Reading the interface between a minibinder and a YezG family immunity protein

A tyrosine on one of the target's helices was the landmark of this site, with several binder side chains gathered against it from the outset. The target was a YezG family immunity protein from Eubacteriales, and the binder was a 64-residue miniprotein.

Target sequence: MMNDKIYQLIFDAVSDFLPEEWTDLIVYLEHGEEAYSYCFYVKTHGKYIKCFDLNIPEEKLLAAFARIEKKVSTERNKLDKCWSNMTMIIDGNGNMKTDFDYTDLSRGNYHYKKAWKKKYLV

Starting binder: MELFKGGFIIIIESEYKLEDGNIALPYKVIDENDPDSDDSYDMIVSKTSNYEEILKYLLDAIED

This is the structural model for those sequences.
Amino acid sequence: MMNDKIYQLIFDAVSDFLPEEWTDLIVYLEHGEEAYSYCFYVKTHGKYIKCFDLNIPEEKLLAAFARIEKKVSTERNKLDKCWSNMTMIIDGNGNMKTDFDYTDLSRGNYHYKKAWKKKYLV
Amino acid sequence: MELFKGGFIIIIESEYKLEDGNIALPYKVIDENDPDSDDSYDMIVSKTSNYEEILKYLLDAIED
């Protein structure tokens, strides 16, 4: 089980980038052995917008992801079974949920990402 | 730069060197056979300093 403080760290790291009005935040954290791939989507005015389309300076966004990654990797390395993807969901009522996937994504994640978008960006 | 693999096009943009020494690489994956293919950017951050290893990760990430 991941330390509960990590979820607050993830939200705090991205909260300054969110538009003033938002209803849902969906965070995608994918980890491999030598690389990681992070993004988030924010639902605003009824539509999900990917973080790379929010007019955030990319250097600031990547720095926030690096801060998250350092803490997340430390906690992930303590687990007996390492997840390949974590999804963090904050809904419009402030409820937070996390889902973990253990599928090996190091040799193909295209179909996983496509299914992920259909599942979570509702 | 464009890479072609098994009906997919991987478009790779200019890399970012992060302050911690890691390399971040923006890319898109286009499935030539899927009219609903999402061609939005993704970002992969490599913990190695070797550009060829980043390319390997991208190719492996789209393997079926």
């Amino acid at each position: 089980m991941m330390n509960d403080k990590i979820y607050q760290l993830i939200f705090d790291a991205v909260s300054d980038f969110l538009p003033e009005e938002w209803t849902d935040l969906i965070v995608y954290l994918e980890h491999g052995e030598e690389a990681y791939s992070y993004c988030f989507y924010v639902k605003t005015h009824g539509k999900y917008i990917k973080c790379f389309d929010l007019n955030i300076p990319e250097e600031k966004l990547l720095a926030a992801f690096a801060r998250i990654e350092k803490k997340v990797s430390t906690e992930r390395n303590k687990l007996d079974k390492c997840w390949s993807n974590m999804t963090m969901i904050i809904d419009g009522n402030g409820n937070m949920k996390t889902d973990f996937d253990y599928t090996d994504l190091s040799r193909g994640n295209y179909h996983y990402k496509k299914a992920w978008k259909k599942k979570y960006l509702v | 730069m464009e890479l072609f693999k098994g009906g997919f096009i991987i478009i790779i943009e200019s890399e970012y060197k992060l302050e911690d020494g890691n390399i971040a690489l923006p890319y898109k994956v286009i499935d030539e056979n899927d009219p609903d293919s999402d061609d939005s950017y993704d970002m992969i951050v490599s913990k190695t300093s070797n550009y060829e290893e980043i390319l390997k990760y991208l190719l492996d990430a789209i393997e079926d």

Every structure and outcome here came from a computer prediction, not from an experiment.

That tyrosine, the target's Tyr110, touched binder Phe8, Val29 and Asp31. The binder's fourth strand ran along target residues Glu34 to Ser37, its nonpolar side chains met target Phe52 and Leu62, and its aspartates paired with nearby lysines. Each round mutated the best binder so far, called the parent sequence.

Round 1, Asp42→Met/Ile44→Lys/Ile62→Thr, was disfavored by the calculation. Asp42, on the fourth strand, had formed salt bridges with target Lys50 and Lys113, which neutral methionine could not replace. Lys44 still rested on target Ala35, and Thr62, in the binder's helix, made little contact. The lost charge pairing was the likeliest cost, though it was not tested alone.

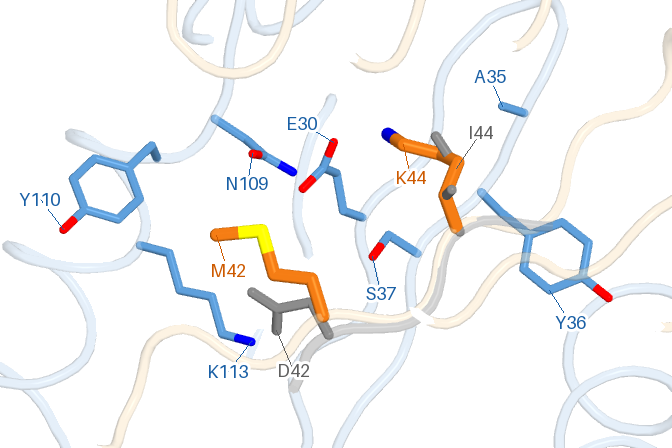
Asp42→Met and Ile44→Lys near target Ala35, Asn109 and Lys113, with old side chains gray, new ones orange and target residues blue. Throughout, dashed lines are the polar contacts of just the one model drawn; the discussion ignores those that don't recur across predictions.

In round 2, Tyr16→Asn/Ile62→His left predicted affinity about the same. Asparagine on the second strand kept the tyrosine's hydrogen bond to target Glu58 but gave up its packing on Glu58 and Leu62. Meanwhile His62 reached target Tyr110, so a gain may have offset a loss.

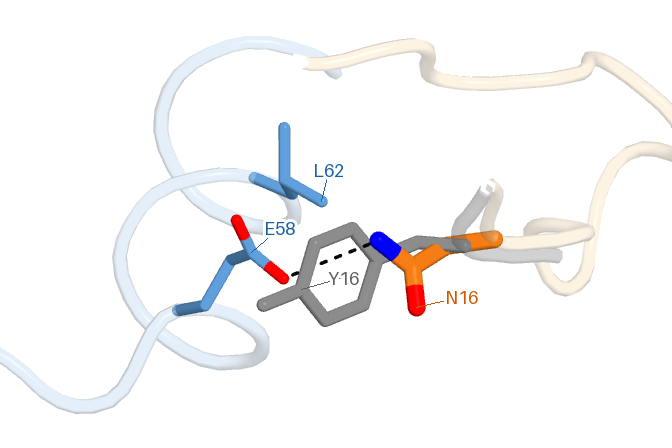
Tyr16→Asn beside target Glu58 and Leu62.

Val45→Ile/Asp60→Glu, in round 3, made no real difference to the calculation. Isoleucine preserved the backbone pairing with target Tyr36 and also reached target Leu62, but binder Leu18 and Ala24 lost touch with that leucine. Helix position 60 stayed peripheral with either acid.

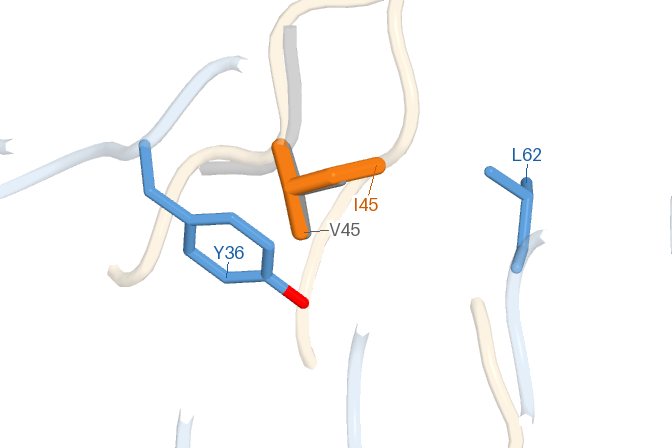
Val45→Ile with target Tyr36 and Leu62.

Round 4 introduced Pro26→Phe/Asp64→His, which was expected to enhance affinity greatly. Pro26, in the third strand, had made no lasting contact, whereas phenylalanine packed against target Phe52, Glu58 and Leu62. An aromatic ring suits that largely nonpolar patch, and removing proline also restores a backbone NH to the strand. Terminal His64 had no stable partner, so Phe26 probably supplied the gain. Both mutations entered the parent sequence.

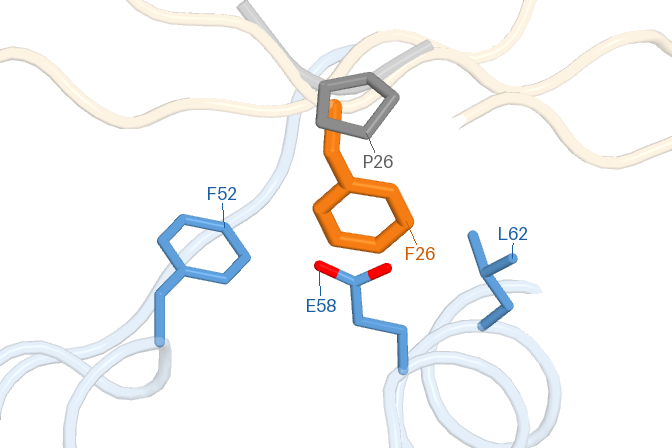
Pro26→Phe among target Phe52, Glu58 and Leu62.

The calculation was indifferent to round 5, Ile10→Leu/Tyr41→Thr/Ile62→Leu. At binder loop position 41, threonine lost the tyrosine's hydrogen bond to target Glu58 but kept the backbone bond to Lys50 and the packing on Phe52, suggesting that the ring was dispensable. Position 10 stayed out of the interface, and binder position 62 only brushed it.

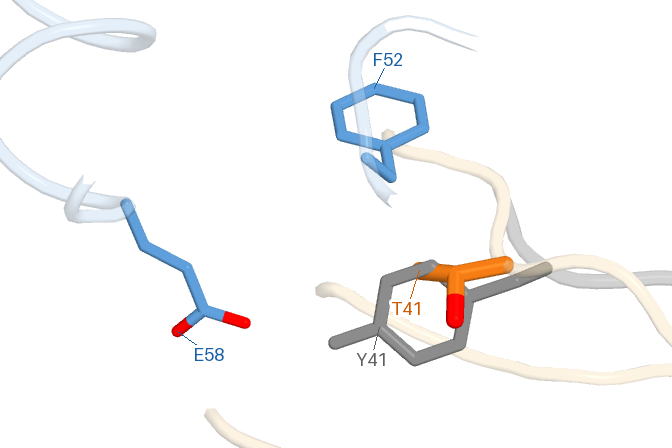
Tyr41→Thr near target Phe52 and Glu58.

Round 6, Asp36→Lys/Tyr41→Thr/Ala61→Gly, was favored and became the parent sequence. Lys36, in a loop, had no regular target contact, and Thr41 behaved as before. Gly61, in the helix, gave up alanine's backbone bonds to target Ser106, Gly108 and Asn109, while binder Asp38 and Ser40 regained their links to target Lys117 and Lys50. The binder may have settled differently, but the contacts did not single out a responsible mutation.

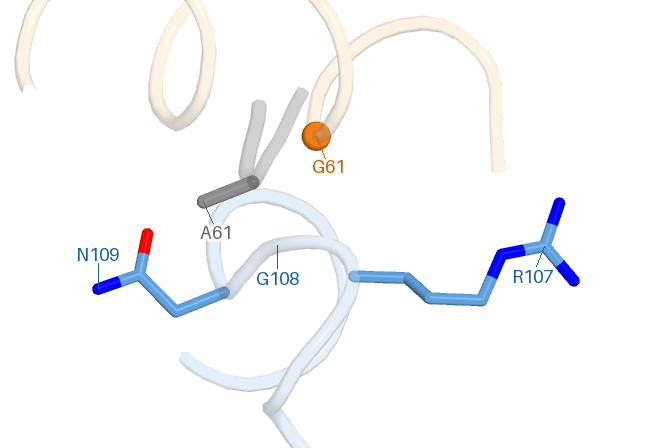
Ala61→Gly near target Arg107, Gly108 and Asn109, with the old binder laid onto the new pose.

With Val45→Ile/Lys47→Arg in round 7, expected affinity was essentially unchanged. Ile45 again reached target Leu62. At the end of the same strand, arginine preserved the salt bridge to target Glu69 while dropping lysine's contacts with Tyr36 and Ser73. Either positive side chain seemed acceptable there.

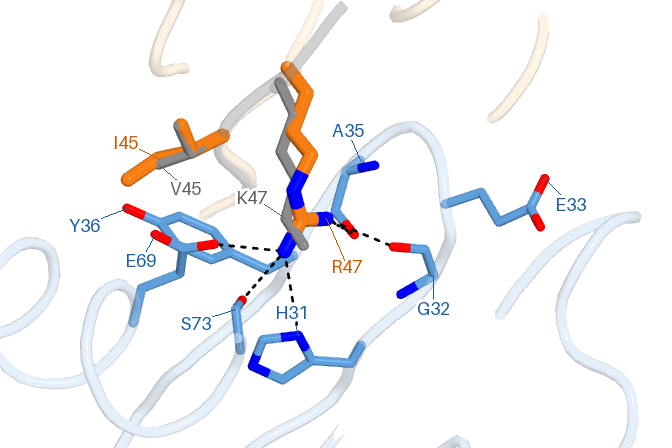
Lys47→Arg and Val45→Ile near target Tyr36, Glu69 and Ser73.

Round 8, Ala24→Leu/Ser40→Gln, was expected to reduce affinity. Glutamine in the loop lay against target Lys50 without serine's hydrogen bond. Leu24, on the third strand, touched target Leu62 as alanine had, but binder Tyr16 lost its packing there and Ser14 lost its bond to target Glu58. The larger leucine may have crowded its neighbors.

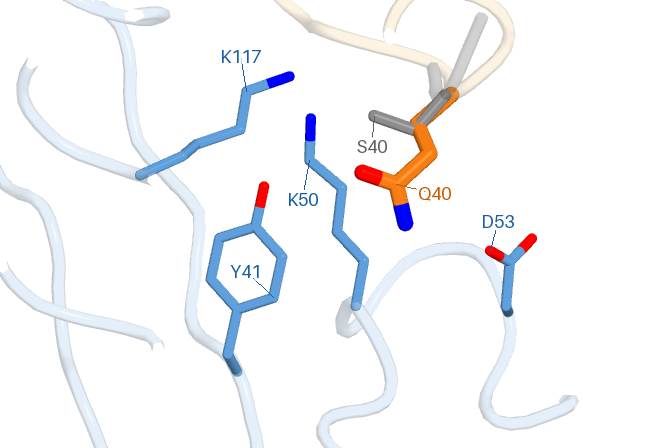
Ser40→Gln near target Lys50 and Lys117.

The calculation disfavored Lys47→Ala/Ile62→Arg in round 9. Alanine kept the backbone pairing with target Glu34 but could not reach Glu69, Ser73 or Tyr36. Binder Ile62 had by now been packing on target Tyr110 and bonding through its backbone to His111, and arginine did neither. Either loss could have accounted for the result.

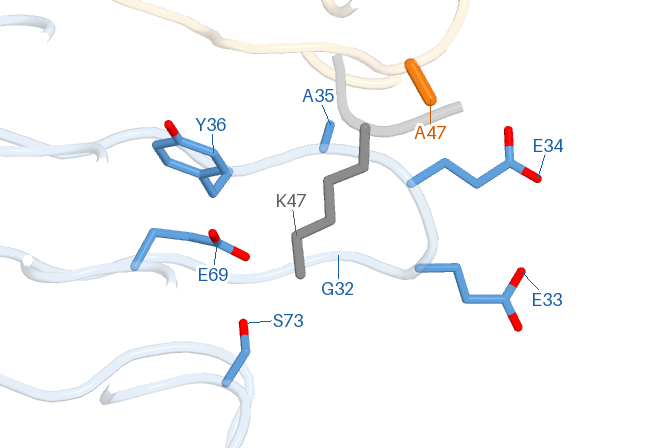
Lys47→Ala near target Glu34, Tyr36, Glu69 and Ser73.

Round 10 tried Thr41→Glu/Met43→Ile, and predicted affinity fell. Glu41 retained threonine's contacts, although binder Asp34 and Asp38 lost their salt bridges to target Lys114 and Lys117. On the fourth strand, Ile43 still touched target Phe52, Leu62 and Phe65 but missed Tyr38. Methionine's longer, flexible chain probably fitted this aromatic cluster better.

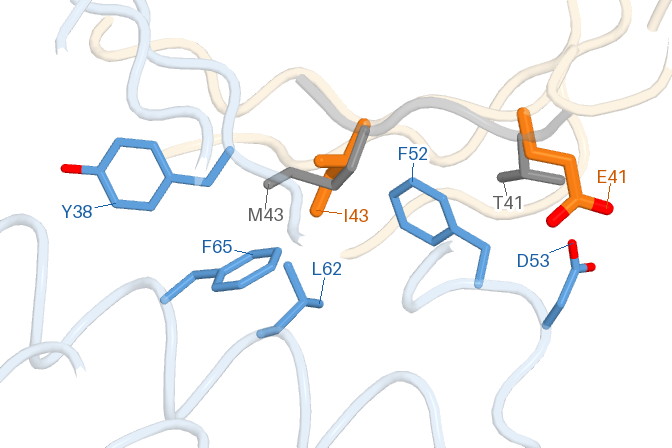
Met43→Ile and Thr41→Glu with target Tyr38, Phe52, Leu62 and Phe65.

Val45→Trp/Tyr57→Thr/Glu63→Tyr was disfavored in round 11. Tryptophan extended valine's reach to target Phe65, Ala66 and Glu69, and position 63 contributed little either way. In the helix, however, Tyr57 had lain along target Ser106 to Asn109 and hydrogen-bonded to the backbone of Leu105. Threonine abandoned that stretch, which may have outweighed the added packing.

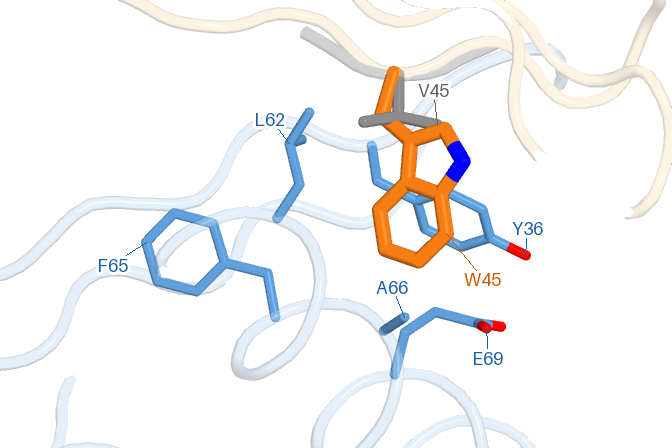
Val45→Trp with target Tyr36, Phe65, Ala66 and Glu69.

Round 12, Ser14→Asn/Met43→Arg, was expected to reduce affinity sharply. Asn14, on the second strand, kept serine's bond to target Glu58. Arg43 lost target Tyr38 and brought a charge among Phe52, Leu62 and Phe65, while binder Lys47 lost its links to target Glu69 and Ser73. Burying a charge in nonpolar surroundings is costly and was the most plausible explanation.

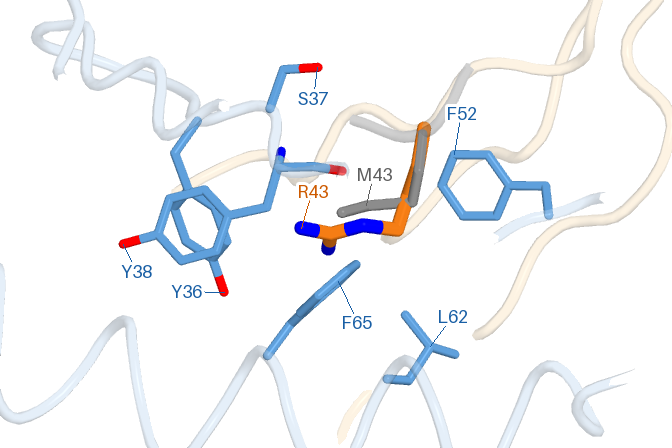
Met43→Arg among target Tyr38, Phe52, Leu62 and Phe65.

In round 13, Phe26→Leu/Asp31→Leu lowered expected affinity. Leu26 still met target Phe52 and Glu58 but no longer Leu62, suggesting that it filled less of the patch than the ring had. At the end of the third strand, Asp31 had only grazed target Tyr110, and leucine found no partner.

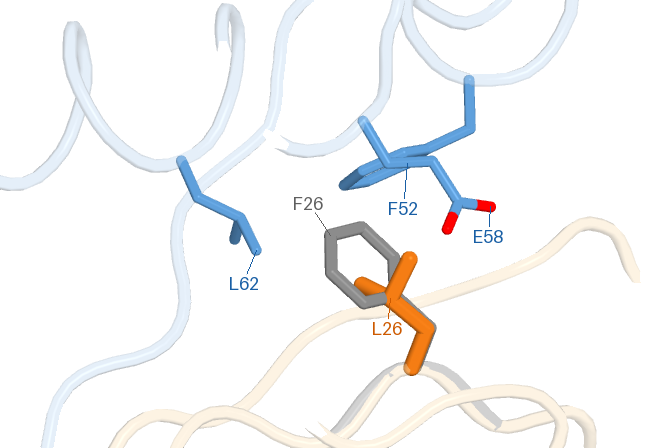
Phe26→Leu beside target Phe52, Glu58 and Leu62.

Round 14, Ser40→Asp/Ser46→Leu/Tyr57→Asn, was disfavored. Asp40 exchanged serine's hydrogen bond for salt bridges to target Lys50 and Lys117, and strand position 46 remained marginal. Asn57 had only a backbone bond to target Gly108 in place of tyrosine's broad packing, and binder Lys47 lost its salt bridge to target Glu69. The new charge pairs apparently could not compensate.

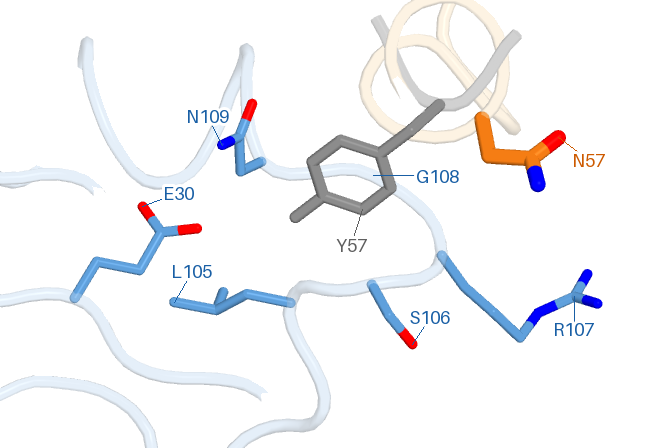
Tyr57→Asn along target Leu105 to Asn109.

The calculation strongly disfavored round 15, Phe26→Leu/Asp42→Leu. Leu26 held on to target Phe52 alone. Leu42 lost the salt bridges to target Lys50 and Lys113 and took up contacts typical of binder Met43, while binder Ile44 paired with target Tyr36 as Val45 had. This suggested that the strand had slipped by one residue, turning the new leucine toward the nonpolar cluster.

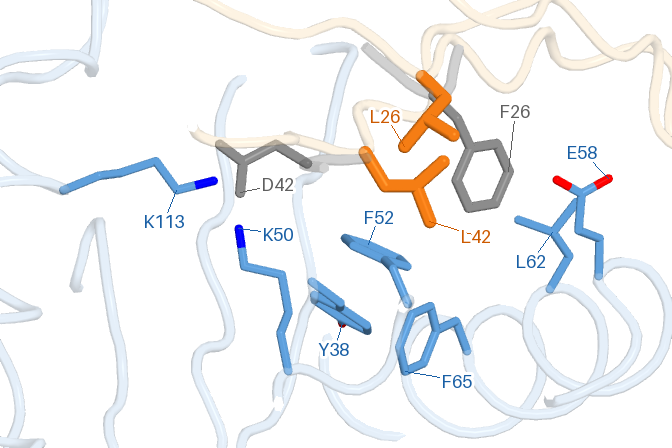
Asp42→Leu and Phe26→Leu near target Lys50, Phe52, Leu62, Phe65 and Lys113.

Phe26→Val/Ile62→Trp, in round 16, was expected to reduce affinity. Valine touched only target Glu58, leaving Phe52 and Leu62, consistent with that patch preferring a larger side chain. Trp62 packed on target Tyr110 but lacked isoleucine's backbone bond to His111, and binder Val29 lost contact with Tyr110.

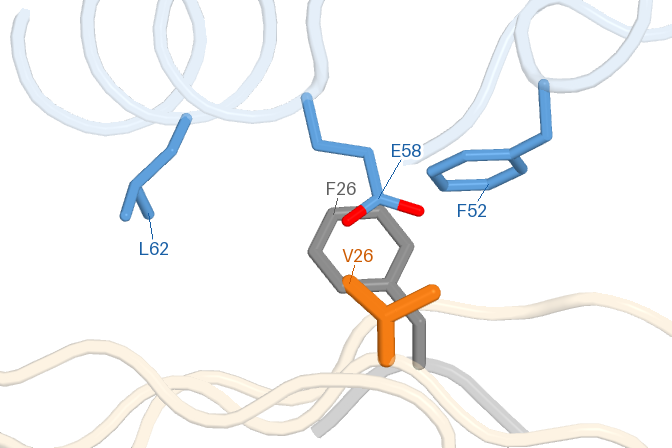
Phe26→Val beside target Phe52, Glu58 and Leu62.

Round 17, Ser46→Val/Ile62→Leu, was favored and carried forward. Ser46 had barely met the target, whereas valine, which suits strands well, packed on target Ala35. Binder Leu62 kept isoleucine's contacts with target Tyr110 and His111. Some contacts disappeared, including binder Lys47's backbone pairing with target Glu34, so the new packing was at most a partial explanation.

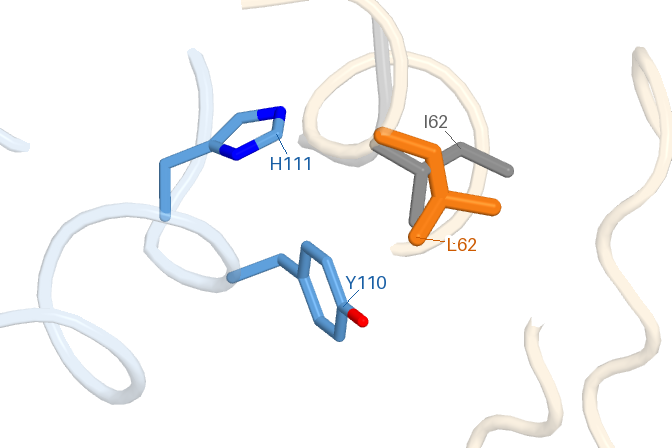
Ile62→Leu with target Tyr110 and His111.

That design was the best overall, strongly favored over the start and with a confidently predicted interface. It carried Pro26→Phe/Asp36→Lys/Tyr41→Thr/Ser46→Val/Ala61→Gly/Ile62→Leu/Asp64→His.

Final binder: MELFKGGFIIIIESEYKLEDGNIALFYKVIDENDPKSDDSTDMIVVKTSNYEEILKYLLDGLEH

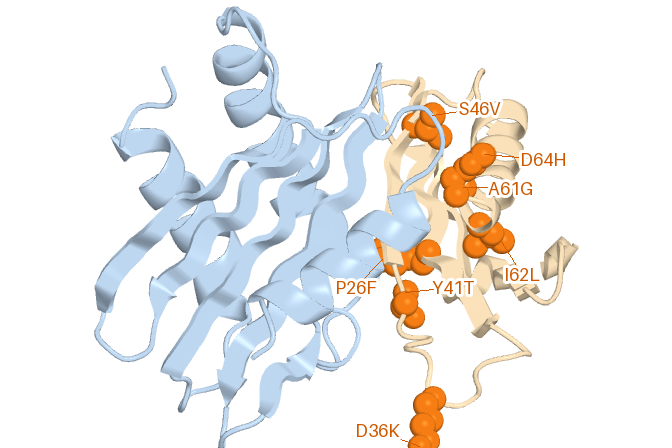
The final complex, with the target pale blue, the binder pale orange and side chains that differ from the start as orange spheres.

Although mutations always came in groups, the predictions consistently favored good coverage of the target's nonpolar patch around Phe52, Leu62 and Phe65, with an aromatic ring at binder position 26 and flexible methionine at 43. They favored a strand paired with target Tyr36 and Ser37, carrying valine or isoleucine at 45 and valine at 46. That strand did best with aspartate at 42, facing target Lys50 and Lys113, and a positive residue at 47, although the latter's salt bridge to target Glu69 was absent from the final model. On the binder's helix, they favored tyrosine at 57 along target Leu105 to Asn109, and leucine or isoleucine at 62 against target Tyr110. The changes to avoid, by these predictions, were shrinking Phe26 or Tyr57, removing the charge at 42 and placing a charge at 43.